Changes at the interface between a minibinder and an IS4 family transposase

The surface covered by this binder was a largely hydrophobic, aromatic-rich patch on an IS4 family transposase from Rickettsieae, formed by the N-terminal helix of the sequence shown and part of a later helix. All structures and outcomes here were computed, and none was measured by experiment.

Target sequence: MIIAWRVLFLTYIGRYHPSLSCELFYEEVEWKSVYIIAYKKPPPNNAPSIGKINKIIAGFGGFLNRKSDKAPGIKSMWIGLQRLRDFTLPFKTFNSLKTYG

Starting binder, 87 residues: SSALMKLMESLKSKDFKNPEEVLSALAELGEVVENIEDMRSAYSFVRMLRRQAEKRGNKELAEFIGDFLDDLAEVLEIMEEEEAAAQ

Backbone model:
Amino acid sequence: MIIAWRVLFLTYIGRYHPSLSCELFYEEVEWKSVYIIAYKKPPPNNAPSIGKINKIIAGFGGFLNRKSDKAPGIKSMWIGLQRLRDFTLPFKTFNSLKTYG
Amino acid sequence: SSALMKLMESLKSKDFKNPEEVLSALAELGEVVENIEDMRSAYSFVRMLRRQAEKRGNKELAEFIGDFLDDLAEVLEIMEEEEAAAQ
């Protein structure tokens, strides 16, 4: 799935179905990494809602999450998801290498 | 792309009744969309899905699809800007 379509799909789902569990749409390493990056704390055991996780991800792209802001738009999600991908790609690669060693 | 054309052809005959069925089809489309031309083709196809929902009197589904089309148009604008900047 190209990044453009993924940005589109996740933004739309987070707006339309914000209460769904984010584990339906994000890999465990992705949504757990969001918590480590954003809060520098262990992630929760249960996956948060996609509405909540998308707001945190969009924060990496400049989304301010103020009371007047609704769900994140395409641009902040685009930047946020690219930054999340950049942070998780080395971690996934490193874990792959451990499987062979 | 050939995979996109085949998928859209198979989905064209389907009677979409609810948002969950449309979401499933959108996820399938995402697996075969590879470039901006595929995104433009998908836009046209999803517009057709909205018209089918309208013809069947399913206003709620048509509005659901319409919201997706608005976001897809925004994504296409960003992709066109990036392509122009790369030239």
């Amino acid at each position: 799935m190209i990044i453009a379509w993924r940005v589109l799909f996740l933004t739309y789902i987070g707006r339309y179905h914000p209460s769904l569990s984010c584990e339906l749409f994000y890999e465990e390493v992705e949504w757990k990494s969001v918590y480590i990056i954003a809060y520098k704390k262990p992630p929760p055991n249960n996956a948060p809602s996609i509405g909540k996780i998308n707001k945190i991800i969009a924060g990496f792209g400049g989304f301010l999450n103020r009371k007047s802001d609704k769900a994140p738009g395409i641009k902040s999600m685009w930047i946020g998801l690219q930054r999340l991908r950049d942070f998780t790609l080395p971690f996934k690669t490193f874990n792959s290498l451990k499987t062979y060693g | 792309s050939s995979a996109l054309m085949k998928l859209m052809e198979s989905l064209k005959s389907k009677d979409f009744k609810n948002p969950e069925e449309v979401l499933s089809a959108l996820a399938e489309l995402g697996e075969v969309v590879e470039n901006i031309e595929d995104m433009r083709s998908a836009y046209s196809f999803v517009r057709m899905l909205r018209r089918q929902a309208e013809k069947r009197g399913n206003k709620e589904l048509a509005e659901f699809i319409g919201d997706f089309l608005d976001d897809l148009a925004e994504v296409l604008e960003i992709m066109e800007e990036e392509e122009a900047a790369a030239q």

Binder helix 2 laid L23 against target Y12 and I13, and L26, A27 and L29 across target W5 and F9. On binder helix 4, F64 met target Y12 and Y16, F68 spanned target W5, L8 and Y12, and V75 sat among target A4, L8, I74 and W78. Binder D71 formed a salt bridge with target R15. Each trial changed the running best, initially this design.

In trial 1, under E34A and L72G, predicted affinity went down. Binder loop residue E34 had only grazed target I2, whereas L72 had rested on target L8, which glycine hardly reached. Glycine also destabilizes helices, making it the likelier culprit, though the changes were not separated.

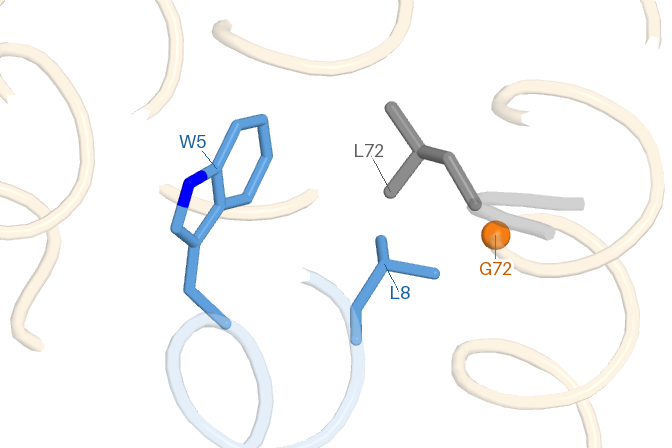
L72G beside target W5 and L8, with the old side chain in gray, the new one in orange and target residues in blue. The close-ups each come from a single predicted structure, whose polar contacts are dashed; the text counts only contacts that most of the models share.

Trial 2 put L23Y and E34A on the binder, and computed affinity decreased relative to the running best. The tyrosine kept target Y12 but exchanged I13 for H17, while A34 remained marginal. Losing the aliphatic contact may have mattered, but E34A was common to both trials so far and could have contributed.

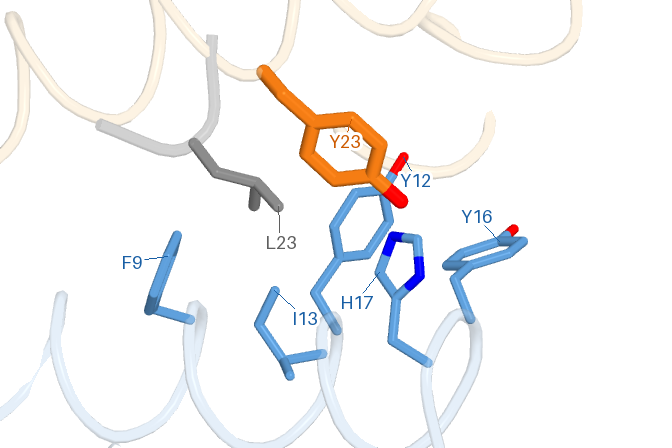
L23Y with target Y12, I13 and H17.

Trial 3 evaluated F68A, L72F and E74L, which together neither helped nor hurt predicted binding. Binder A68 lost target W5 and L8, but F72, a helical turn away, now covered both, and L74 stayed on target I74. The new ring plausibly compensated for the old one. The starting design remained the running best.

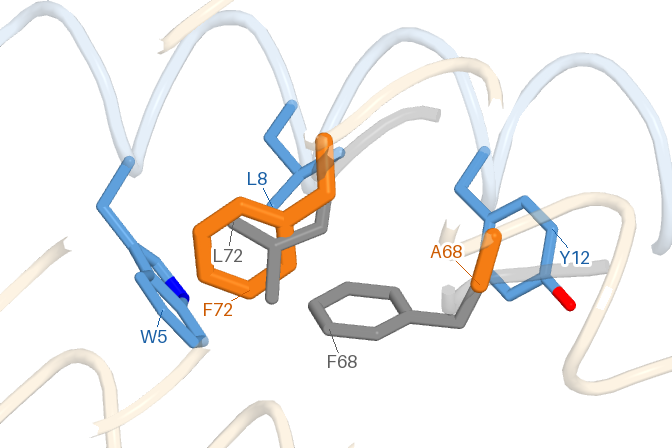
F68A and L72F with target W5, L8 and Y12.

By the model's reckoning, the E34D and F68I variant of trial 4 was a weaker binder than the running best. Isoleucine held target Y12 but gave up W5 and L8, and binder V75 also lost L8. Binder D34 made no lasting contact. This time no neighbouring ring filled the vacancy, which may explain the difference.

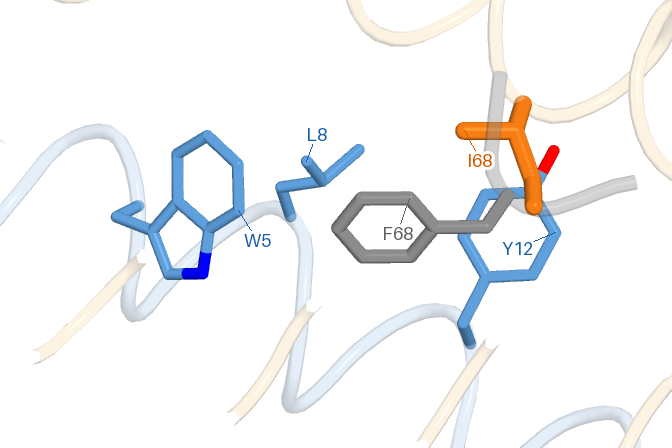
F68I with target W5, L8 and Y12.

Carrying L29M, D71E and L72M in trial 5, the binder was greatly impaired in predicted binding. The leucines had touched target W5 and L8, and the aspartate had paired with target R15. Although chemically conservative, the variant could not be placed reliably on the target, so no new contacts explained the loss.

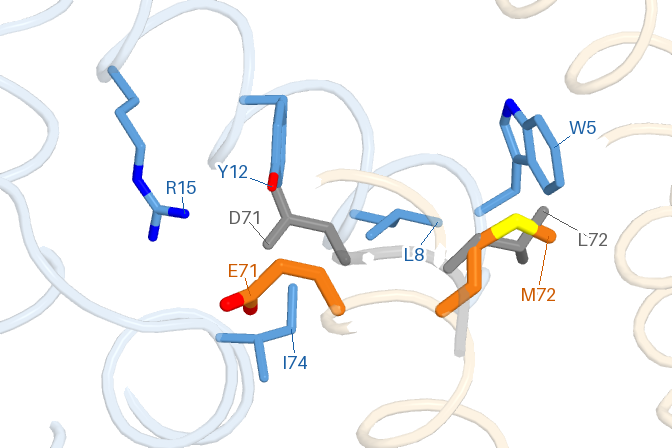
D71E and L72M with target L8, R15 and I74.

Under A27M and N35F in trial 6, modelled affinity fell. Methionine kept the alanine's contact with target F9, while the new loop phenylalanine found no stable partner. Binder V33 and M39 both lost target I2, suggesting a disturbance around the loop that new contacts with target A4 and W5 did not repay.

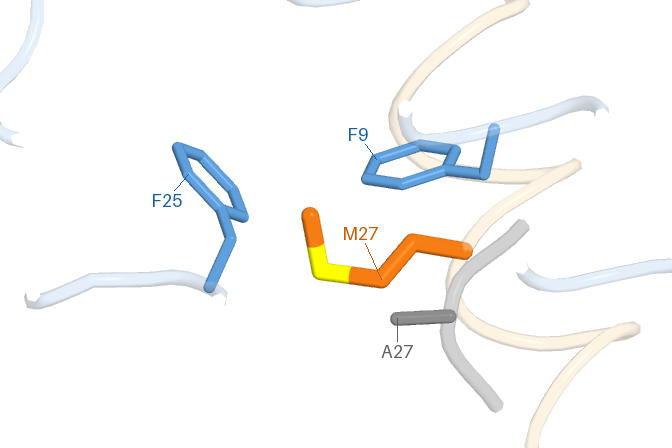
A27M with target F9 and F25.

Trial 7 introduced L26Y, L29N and E74R, and predicted affinity dropped far below the running best. Both binder leucines had lain against target W5, and E74 against target I74. No dependable complex emerged, but a bulkier ring and a polar amide might fit poorly around the tryptophan.

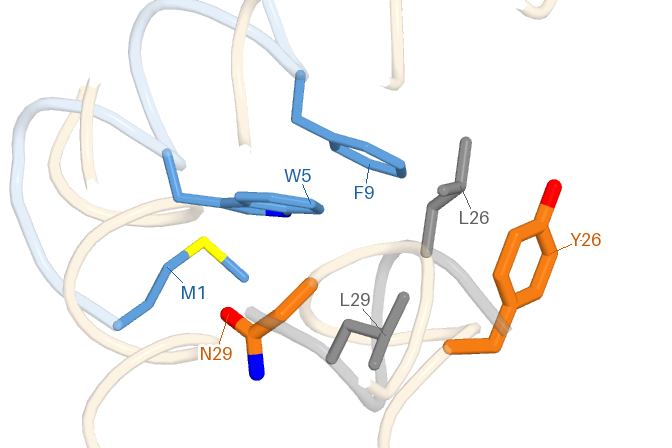
L26Y and L29N, laid onto the earlier design's pose, with target M1, W5 and F9.

Trial 8 evaluated G30F and E74D, which hurt computed binding severely. Binder G30 had lightly touched target M1, I2 and W5, perhaps with no room for a ring, while aspartate shortened the side chain facing target I74. The variant's position was too uncertain to confirm either effect.

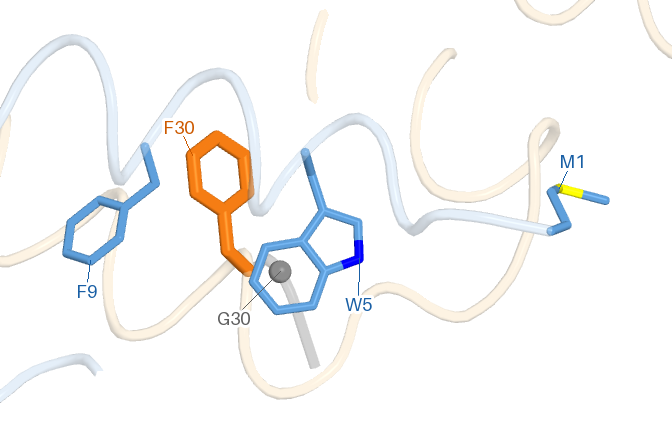
G30F with target M1, W5 and F9.

The L26I, F68Y and L72R variant of trial 9 was, by the model's reckoning, a far weaker binder. The original residues had together covered target W5, L8, F9 and Y12. Beta branching, a hydroxyl and a charge could each have upset that packing, but there was no trustworthy arrangement to inspect.

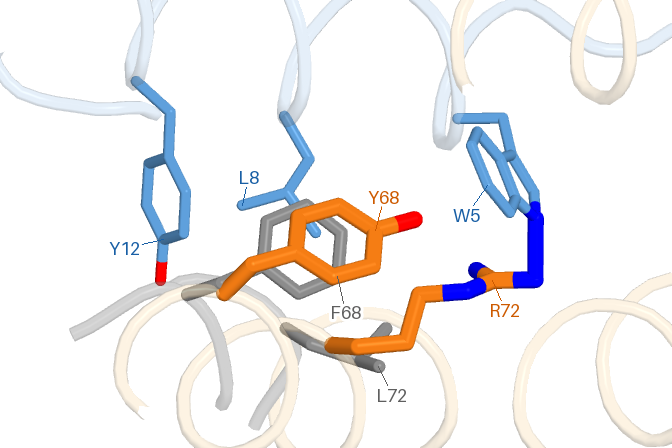
F68Y and L72R with target W5, L8 and Y12.

Carrying F68M and E82L in trial 10, the binder was predicted to bind much more weakly, and its placement was unresolved. Binder E82 had only skimmed target W78, so suspicion fell mainly on replacing the rigid ring across target W5, L8 and Y12 with a flexible chain.

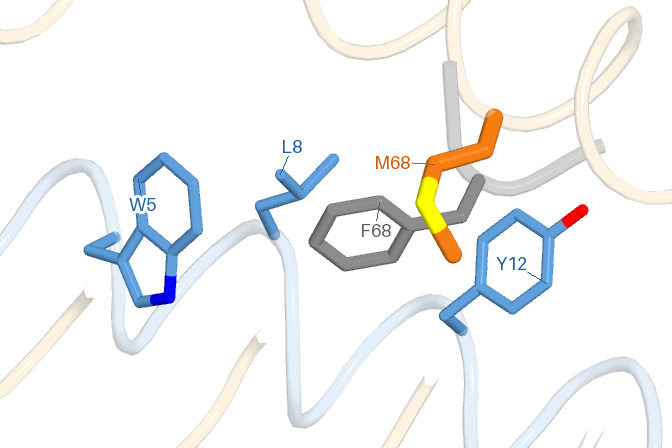
F68M with target W5, L8 and Y12.

Under D71L and L72Q in trial 11, predicted affinity went up. Binder L71 surrendered the salt bridge to target R15, kept target I74 and added T11 and Y12, while Q72 still lay against target L8. Burying more nonpolar surface may have outweighed the ion pair, although neither change was tried alone. Both were carried forward in the new running best.

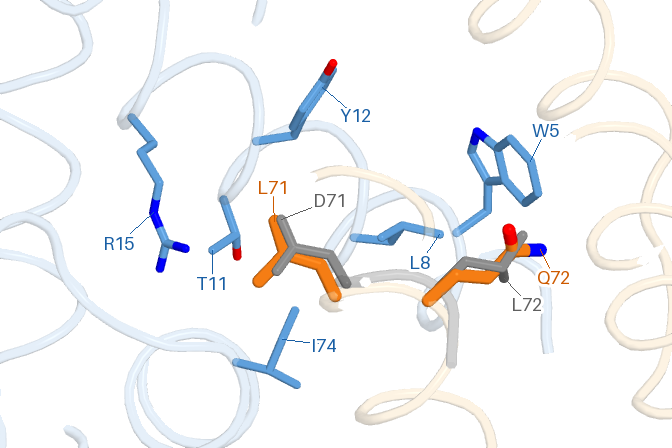
D71L and L72Q with target L8, T11, Y12, R15 and I74.

Trial 12 placed L26H and I36V on this binder, and computed affinity decreased sharply. Binder I36 had been peripheral, near target M1, but L26 had packed against target W5 and F9 and made a backbone hydrogen bond to W5. A polar imidazole probably suited that site poorly, though the model gave no reliable geometry.

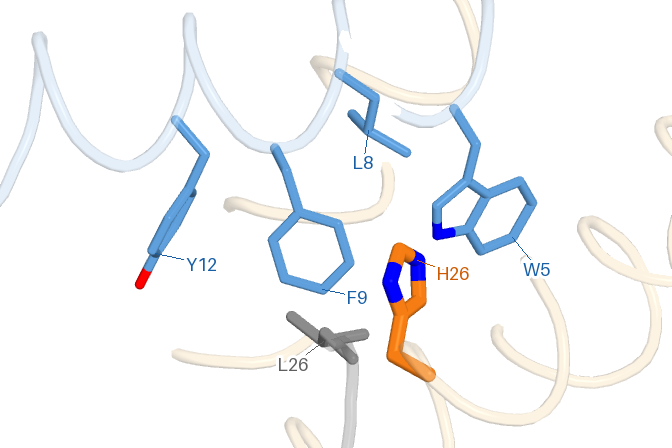
L26H with target W5, L8, F9 and Y12.

Trial 13 evaluated V33M and E82W, which hurt predicted binding. In the binder's loop, M33 touched target I2 as well as W5, and on helix 4, W82 turned a glancing contact with target W78 into full packing. Elsewhere, alongside other gains, binder L23 lost target Y12 and L26 lost target F9. The added bulk may have shifted helix 2, but the contacts gave no clear explanation.

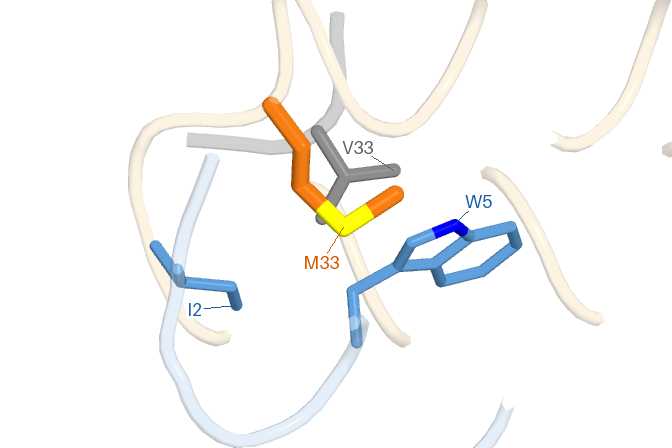
V33M with target I2 and W5.

By the model's reckoning, the F64Y and Q72K variant of trial 14 was far weaker than the running best. Binder Y64 gained a hydrogen bond to target H17 but left Y16, K72 stayed on target L8, and binder V33 lost target W5. A positive charge beside hydrophobic L8 may have been costly, as the contact shifts alone seemed modest for such a fall.

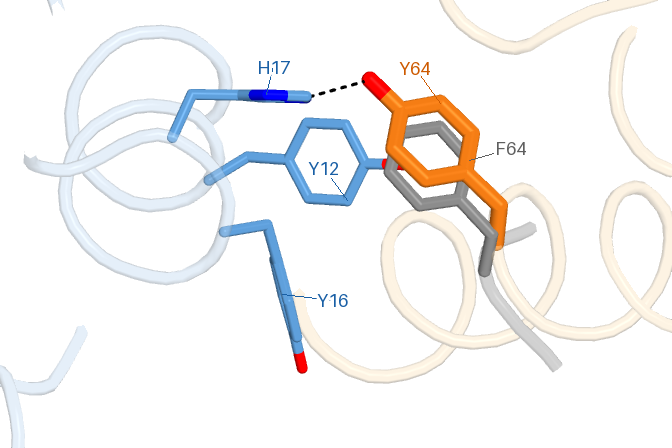
F64Y with target Y12, Y16 and H17.

Carrying F68Y and E74F in trial 15, the binder was badly impaired in modelled binding and had no well-defined seat on the target. Binder F68 had occupied the site between target W5, L8 and Y12, where a hydroxyl might be buried without a partner. That reading fitted trial 9 too, though the new ring facing target I74 could have shared the blame.

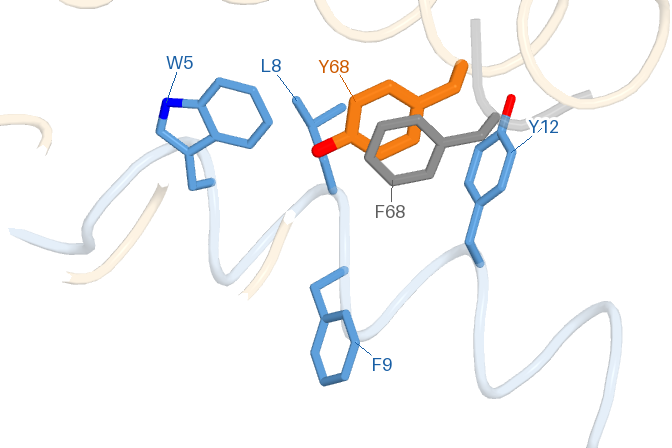
F68Y with target W5, L8, F9 and Y12.

Under E9S, A27M and F64Y in trial 16, predicted affinity rose. Binder position 9, on helix 1, made no persistent contact before or after, and M27 stayed on target F9. Binder Y64 again formed a hydrogen bond to target H17, now keeping both Y12 and Y16. Adding a polar bond without sacrificing packing plausibly helped, but A27M and F64Y had each appeared in a losing variant, so context seemed to matter. All three changes joined the running best.

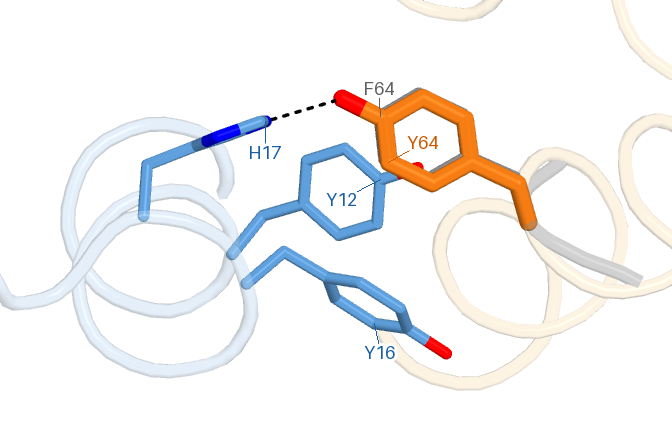
F64Y with target Y12, Y16 and H17.

Trial 17 introduced N35L, L71M and V75Y, and computed affinity decreased greatly relative to the running best. Binder N35 had been marginal, while L71 and V75 had both leaned on target I74. Tyrosine may have been too large for the valine's niche among target A4, L8, I74 and W78, but without a credible complex this remained conjecture.

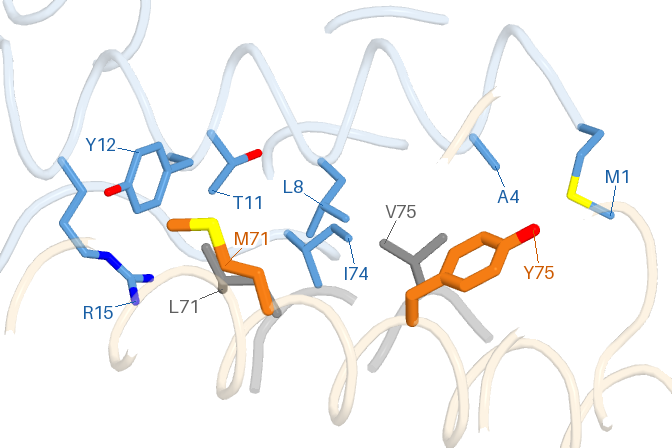
L71M and V75Y with target A4, L8, T11, Y12 and I74.

Trial 18 evaluated E34S and L71F, which weakened predicted binding. Binder S34 brushed target M1 in place of I2, and F71 kept target T11, Y12 and I74 while adding R15. The contacts did not explain the decline, and either the larger ring or the loss of the loop glutamate could have been responsible.

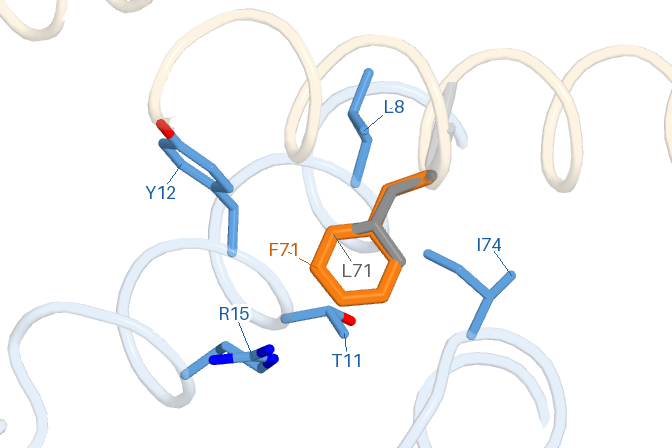
L71F with target T11, Y12, R15 and I74.

The best design overall came from trial 16 and carried E9S, A27M, F64Y, D71L and L72Q. It was predicted to bind far better than the start, with a confidently modelled interface.

Final binder: SSALMKLMSSLKSKDFKNPEEVLSALMELGEVVENIEDMRSAYSFVRMLRRQAEKRGNKELAEYIGDFLDLQAEVLEIMEEEEAAAQ

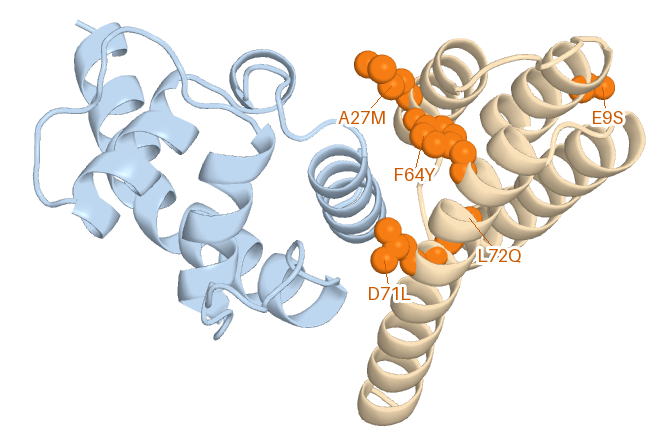
The whole final complex, with the target in pale blue, the binder in pale orange and side chains that differ from the start as orange spheres.

The predictions favored a closely fitted hydrophobic face over target W5, L8, F9 and Y12. On binder helix 2, that meant leucines at 23, 26 and 29, glycine at 30, and alanine or methionine at 27. On helix 4, it meant phenylalanine at 68, whose removal was tolerated only in a variant with phenylalanine at 72, together with leucine at 71 and a compact valine at 75. Binder position 72 accommodated leucine or neutral glutamine, and tyrosine at 64 was favored in the design where it reached target H17 while keeping Y16.

The predictions disfavored variants with polar or bulky replacements around target W5, glycine or a positive charge at binder 72, tyrosine at binder 68 or 75, or changes in the binder loop from 33 to 35. Because changes always came in groups, these preferences remained inferences, but they pointed toward preserving the snug nonpolar core and adding hydrogen bonds at its rim.